# Fitting a nanobody to the helical face of a DUF1059 protein

The target is a DUF1059 domain-containing protein from Actinomycetota, possibly just one domain of the full protein. The binding site is a helical surface that combines polar side chains with a hydrophobic patch rich in methionine.

Target sequence: MKSMTCNQLGGACEQIFSGETFDELASQSQRHGKEMFGANDGPHMAAMGKMMELMNSGEMDSWMAARKAEFEAL

The binder is a 113-residue nanobody, which starts as: EVQLVESGGGVVQPGGSLRLSCVASRITFEDHMFAWYRQTPGNQRDWLATIFTEDFKFYADSVKGRFTVSRDNAKNTVYLQMNSLRPEDTALYYCRDFFADYWGQGTLVTVSS

The predicted pose of the binder on its target:
């Protein structure tokens, strides 16, 4: 069982996600983001904007690889 | 493990339109964000669009106003509607779960007169 926070996975808060695989944490993070966007949460919307900048600049793959490496090291 | 299968590619004339489909399996589809990318030979994959919900969609500047991403949660499918196609849109098109580190086979779009 490994844990990462919403903030670590590109979000804006300290919500903890736990699981045995990175995919499990990723799914929990996306569900949380859906809830926060539905509530029109400013900080999470701003965090998504930063993630889109990474995608647009071509940096998303390296950012994601670093997150997976952090997960594997836990 | 998530599996994504792209389809709908083909040959179209400049100014034409095409709709790509991406069918996902083995996930809670409605909770996931999906992105479209494209790749030309010798280049990195370029991000095109991301959809979380019909109210939260994001586009690269290069395709804004021409491409529209959408989703049908009942069919576990993501779509990319491509309008006003140009020869430089010729590429292999991929869909991807936002956090995935794997790529499918893609679907080829050729824009040629």
């Amino acid at each position: 069982m490994k844990s990462m926070t919403c903030n670590q996975l590109g979000g804006a808060c300290e919500q903890i996600f736990s699981g045995e695989t990175f995919d499990e944490l990723a799914s929990q993070s996306q569900r949380h983001g859906k809830e926060m966007f539905g509530a029109n949460d400013g900080p999470h919307m701003a965090a998504m904007g930063k993630m889109m900048e990474l995608m647009n600049s071509g940096e998303m793959d390296s950012w994601m690889a670093a997150r997976k490496a952090e997960f594997e090291a836990l | 493990e998530v599996q994504l299968v792209e389809s709908g590619g083909g040959v179209v004339q400049p100014g034409g339109s095409l709709r790509l489909s991406c069918v996902a399996s083995r996930i809670t589809f409605e909770d996931h964000m999906f992105a479209w990318y494209r790749q030309t030979p010798g280049n990195q994959r370029d991000w095109l669009a991301t959809i979380f919900t019909e109210d939260f969609k994001f586009y690269a500047d290069s395709v804004k106003g021409r491409f529209t991403v959408s989703r049908d949660n009942a069919k576990n499918t993501v779509y990319l509607q491509m309008n006003s196609l140009r020869p430089e849109d010729t590429a292999l098109y991929y869909c991807r779960d936002f956090f995935a580190d794997y790529w499918g086979q893609g679907t080829l779009v050729t824009v040629s007169s």

Numbering runs sequentially along each chain, without an antibody scheme. All structures and effects on binding here come from computation, not experiment. Each round makes substitutions in the parent, the best design so far.

## CDR2 and the methionine patch

Is the F58->D variant likely to gain or lose affinity? It is predicted to lose affinity, so the parent stays. In the binder's CDR2 loop, F58 rests against the target's M48 and M52, whereas aspartate only grazes target M52 and N56. A short, charged side chain is probably a poor cover for these greasy methionines.

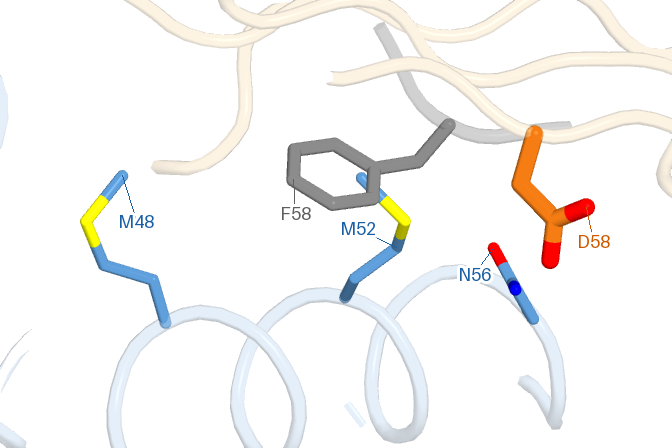
F58->D near target M48, M52 and N56, with the old side chain gray, the new one orange and the target's residues blue. Throughout, dashed lines are the polar contacts of just the one model drawn; the text counts only contacts that most of the models share.

Would F52->S in CDR2, together with F99->L in CDR3, be an upgrade? The prediction is more of a wash, and neither is kept. Serine gives up the ring's contacts with target Q30, G33, K34 and F37. Leucine keeps target A26 and Q30 while trading F22 and M64 for W63. The binder's M33 and T53 pick up target F37 and K34, respectively, which may offset the missing ring.

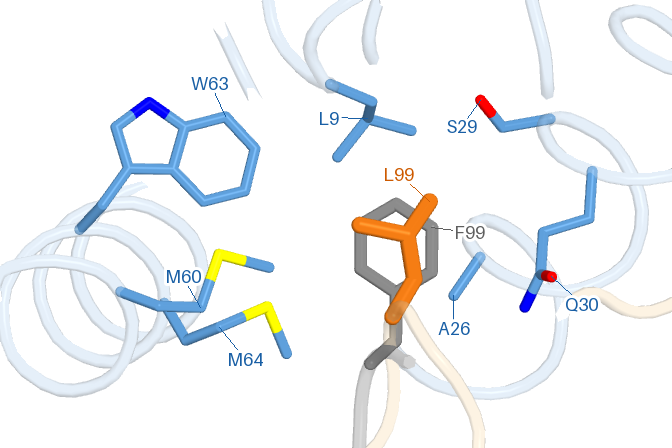
F99->L among target A26, Q30, W63 and M64.

Does F56->H in CDR2 raise, lower or preserve binding? It raises predicted binding and joins the parent. Both rings lie against target F37, while the binder's F52 gains target M48 and its F99 gains target W63. The smaller, more polar histidine may help its neighbors settle, though its own contact does not explain the gain.

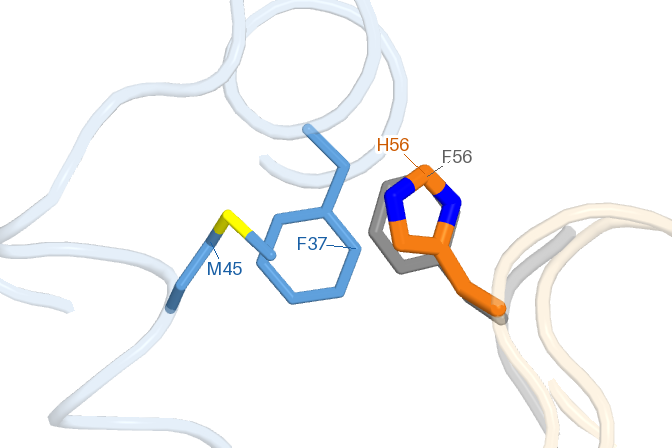
F56->H beside target F37 and M45.

## CDR1 and its CDR2 neighbors

What does M33->F in CDR1 do to the interaction? It tightens the modelled interaction and is carried forward. The backbone hydrogen bond and packing with target Q30 remain, and the side chain exchanges target M48 for G33, K34 and F37. Glycine leaves an open spot on a helix surface, which a broad ring plausibly covers better than methionine does.

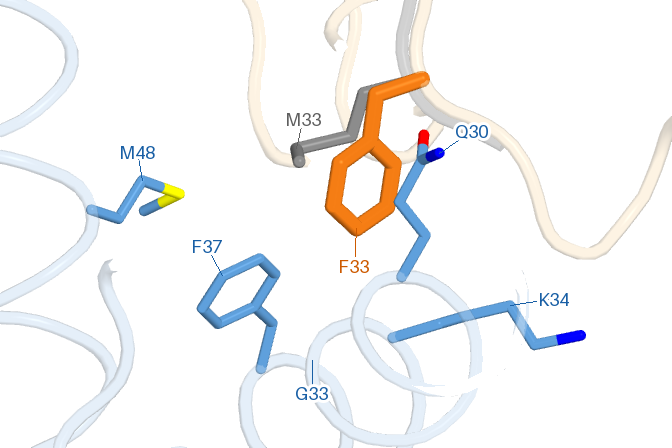
M33->F with target Q30, G33, K34, F37 and M48.

Is affinity likely to rise or fall with E30->Y in CDR1 and F52->Y in CDR2? It is expected to fall, and the pair is dropped. Binder Y30 leans on target K34, replacing a backbone hydrogen bond to it. Binder Y52 touches target F37, M48 and M52, just as phenylalanine does in this parent. The binder's D97 also loses a hydrogen bond to target Q30. Either substitution could be responsible.

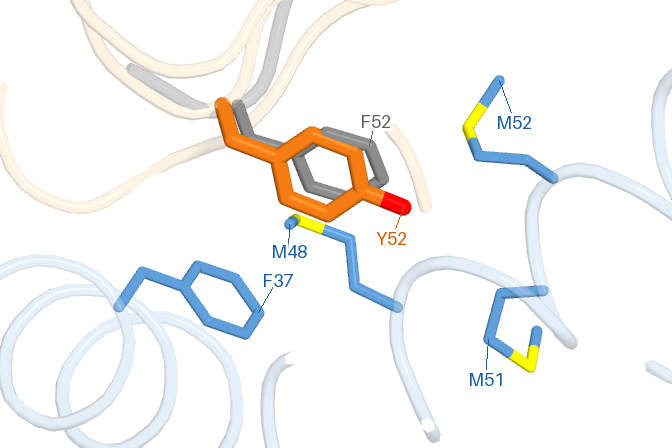
F52->Y facing target F37, M48, M51 and M52.

Suppose H32->N in CDR1 comes with H56->Y in CDR2: is that an upgrade? No, it is a large predicted downgrade. Asparagine still touches target Q30 but loses histidine's hydrogen bond and packing with target S27, and binder D97 again loses its bond to Q30. Tyrosine retains the parent's contacts with target F37, M45 and M48. The thinner polar network is a possible cause, but the two substitutions cannot be separated.

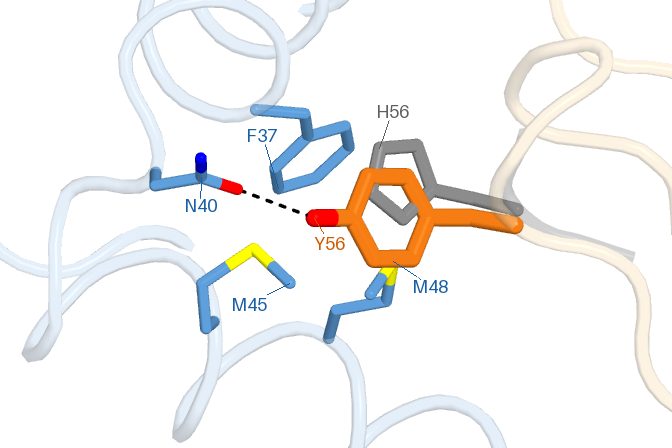
H56->Y near target F37, N40, M45 and M48.

## CDR3 at the edge of the site

Consider A100->L in CDR3: does it raise, lower or preserve binding? It preserves computed binding and is not adopted. Alanine has no stable partner, while leucine reaches target D23 and A26. Meanwhile, binder F99 loses target F22, and binder H32 switches its hydrogen bond from target S27 to Q30. The gains and losses may cancel.

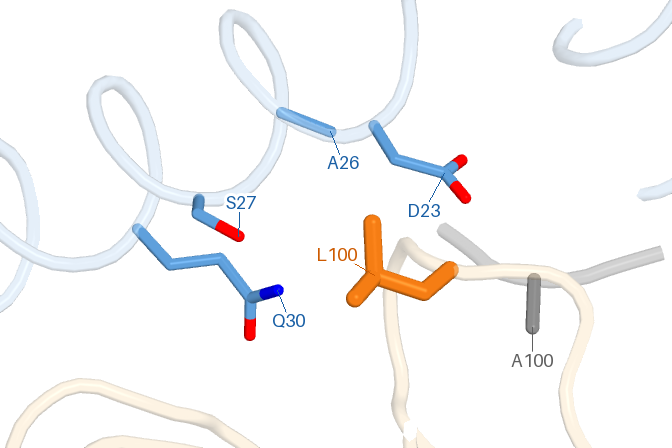
A100->L beside target D23, A26, S27 and Q30.

What does A100->L do when paired with the neighboring D101->T? The pair is predicted to tighten the interaction, and both enter the parent. Leucine now covers target F22, D23 and A26. Threonine gives up a salt bridge to target K68 and only brushes D61. In CDR1, D31 gains a backbone hydrogen bond with target R31, and H32 adds a bond to target Q30. Since leucine alone is neutral, D101->T appears to make the difference in this pairing, perhaps by freeing the loop to settle.

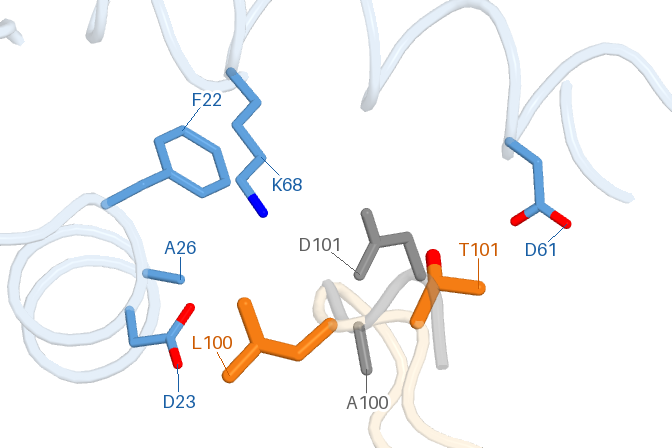
A100->L and D101->T with target F22, D23, A26, D61 and K68.

## Around the target's Q30 and K34

Is the F33->V variant likely to gain or lose affinity? It is predicted to lose a great deal, so F33 stays in CDR1. Valine holds the backbone hydrogen bond to target Q30 but no longer reaches target G33 or F37. The salt bridge from binder D31 to target K34 also disappears. This supports the idea that the spot needs a broad ring.

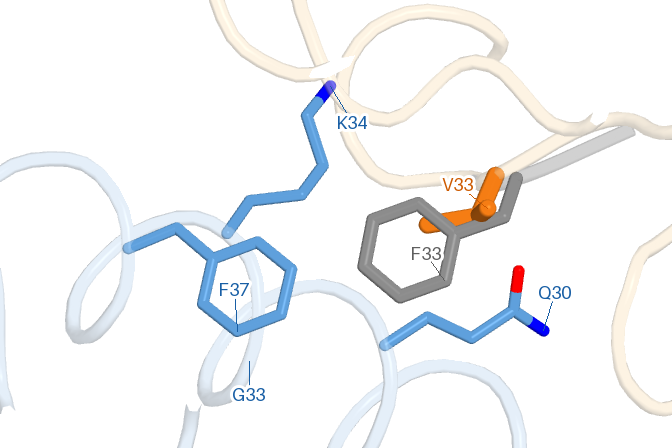
F33->V against target Q30, G33, K34 and F37.

Would swapping in D97->S in CDR3 improve binding? No, the computed result is a steep downgrade. Aspartate accepts a hydrogen bond from target Q30, which the shorter serine hardly reaches. Binder H32 loses its bond to that glutamine too, and a new one from the backbone of binder F98 apparently cannot compensate. D97 probably helps organize this polar cluster.

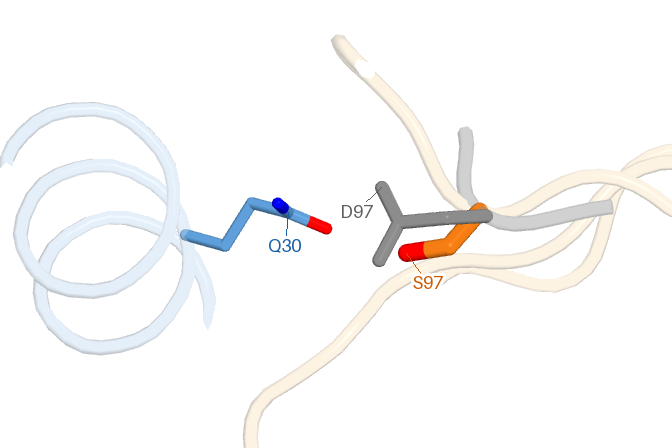
D97->S next to target Q30.

Do E30->W in CDR1 and F99->Y in CDR3 raise, lower or preserve binding? They lower predicted binding sharply. Tryptophan keeps the backbone hydrogen bond to target K34. Tyrosine stays against target A26, Q30 and M64, loses M51, and bonds to the backbone of target L9. Burying a hydroxyl can cost more than its new bond repays, though this round alone cannot assign the loss.

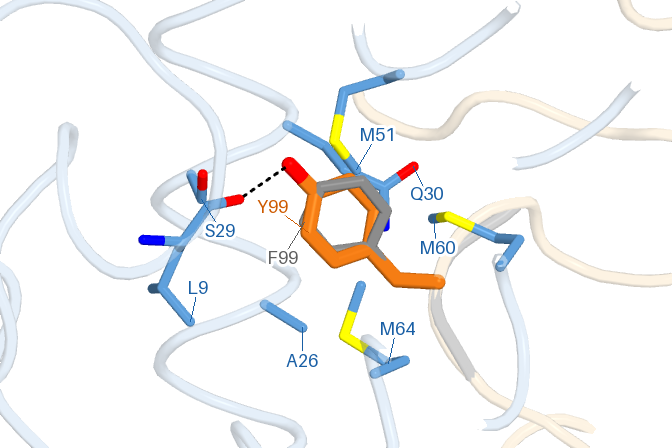
F99->Y among target L9, A26, Q30, M51 and M64.

What does E30->W do by itself? It loosens the modelled interaction, and the parent stands. The backbone bond to target K34 is unchanged, so the contacts offer no explanation. Glutamate's negative charge may suit the nearby target R31 and K34. The loss is smaller than in the previous round, suggesting that F99->Y adds a cost there.

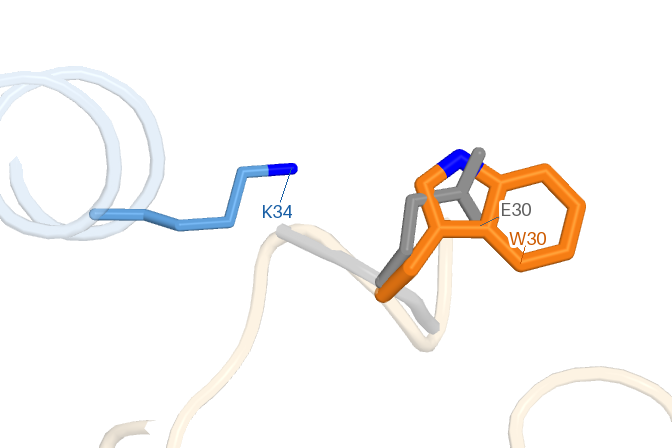
E30->W beside target K34.

## The hydrophobic contacts across the loops

Is a variant with F52->K in CDR2 and L100->S in CDR3 likely to gain or lose affinity? A large loss is predicted. Lysine still lies along target F37 and M48 but misses M52, and serine lets go of target F22, D23 and A26. Both substitutions put polar groups where hydrophobic ones were packed, so both may contribute.

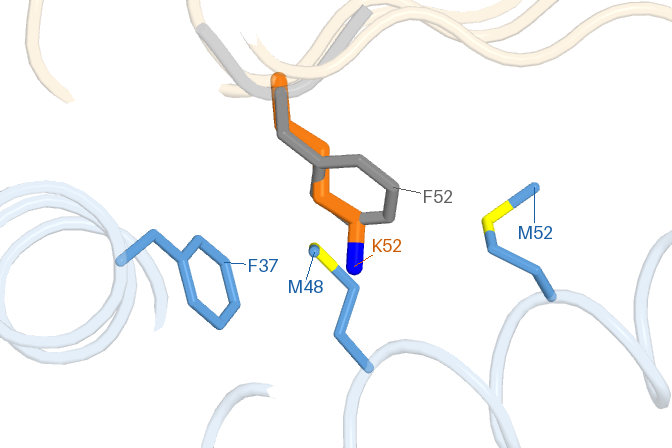
F52->K facing target F37, M48 and M52.

Would F52->I and F58->Y, both in CDR2, be an upgrade? No, they are a predicted downgrade. Isoleucine loses target M52, while tyrosine keeps target M48 and M52 and adds F37. Nearby, binder F33 shifts from target F37 to M48, and binder H56 loses target M45 while gaining hydrogen bonds to target N40 and the F37 backbone. The new bonds seem not to make up for the disturbed packing.

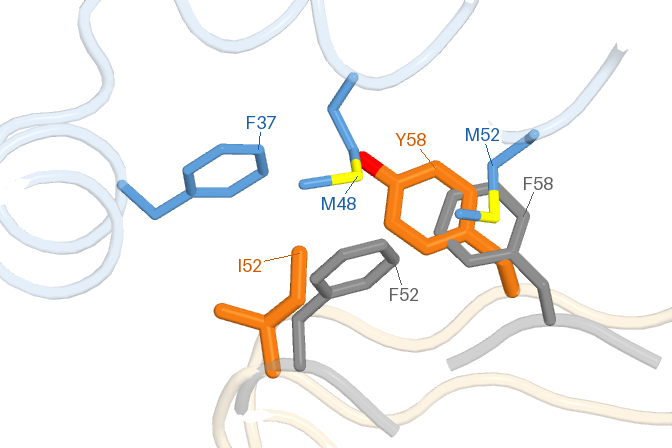
F58->Y and F52->I with target F37, M48 and M52.

Does F99->L alone raise, lower or preserve binding? Computed binding is preserved, and the parent keeps F99. Leucine holds target A26, Q30 and M64 but not M51, and its CDR3 neighbor L100 slips off target F22 and A26. This position seems content with a nonpolar side chain, aromatic or not.

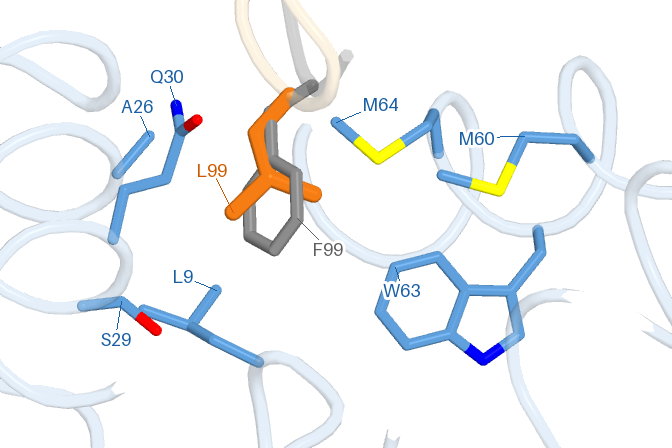
F99->L near target A26, Q30, M60 and M64.

What do F33->E in CDR1 and H56->Y in CDR2 do to the interaction? They are predicted to loosen it greatly. Glutamate retains target Q30 but abandons G33, K34 and F37. Tyrosine keeps histidine's packing and adds a hydrogen bond to target N40. Losing the F33 ring is a plausible cause, as with valine, but H56->Y also appears in an earlier large loss and may share the blame.

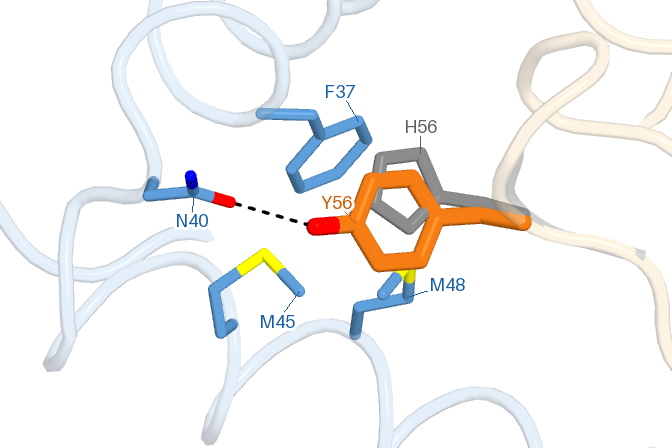
H56->Y among target F37, N40, M45 and M48.

Is F52->I alone likely to gain or lose affinity? It is expected to lose affinity and is not kept. Isoleucine touches target F37 and M48 but falls short of M52. Binder F33 again leaves target F37, and binder H56 loses target M45 and M48. In this parent, the F52 ring appears to support its neighbors' packing. Serine was tolerated here alongside F99->L, but with M33 and F56 still in the binder, so the ring's value may depend on its surroundings.

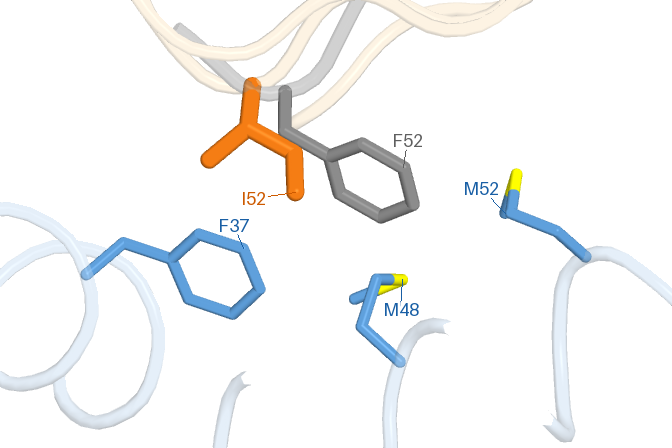
F52->I beside target F37, M48 and M52.

## The whole interface

The best design carries M33->F, F56->H, A100->L and D101->T. It is predicted to bind far better than the starting nanobody, and its interface is modelled with confidence.

Final sequence: EVQLVESGGGVVQPGGSLRLSCVASRITFEDHFFAWYRQTPGNQRDWLATIFTEDHKFYADSVKGRFTVSRDNAKNTVYLQMNSLRPEDTALYYCRDFFLTYWGQGTLVTVSS

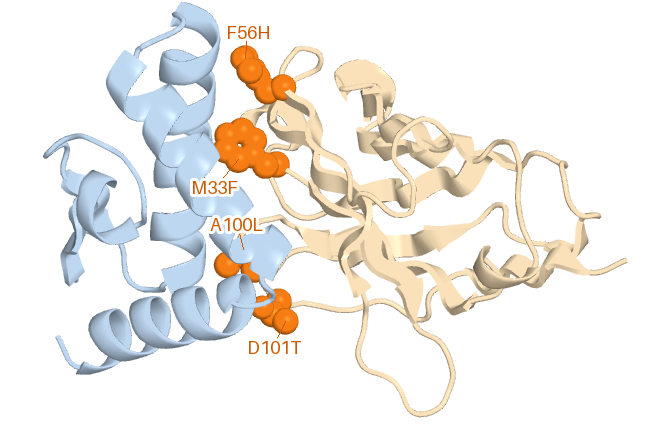
The final complex, with the target pale blue, the binder pale orange and the side chains that differ from the start as orange spheres.

The predictions favor a cluster of rings over the target's hydrophobic patch. Binder F33 covers target G33 and F37, while binder F52, H56 and F58 share target F37, M45, M48 and M52. The binder's W47 and F98 extend this cover to target M55, although neither is varied. In CDR3, position 99 accepts phenylalanine or leucine, and leucine at 100 is favored together with threonine at 101, even at the price of a salt bridge.

They also favor a polar network around target Q30, supplied by binder D97, H32 and the backbone of residue 33, with glutamate retained at binder position 30. The changes to avoid are shrinking or charging F33, replacing F52 once F33 and H56 are in place, putting aspartate at 58, shortening D97 and placing a bulky aromatic at 30. Tyrosine at 52, 56, 58 or 99 deserves caution: it is only tried alongside another substitution, but each such pair lowers predicted binding, even when it adds a hydrogen bond.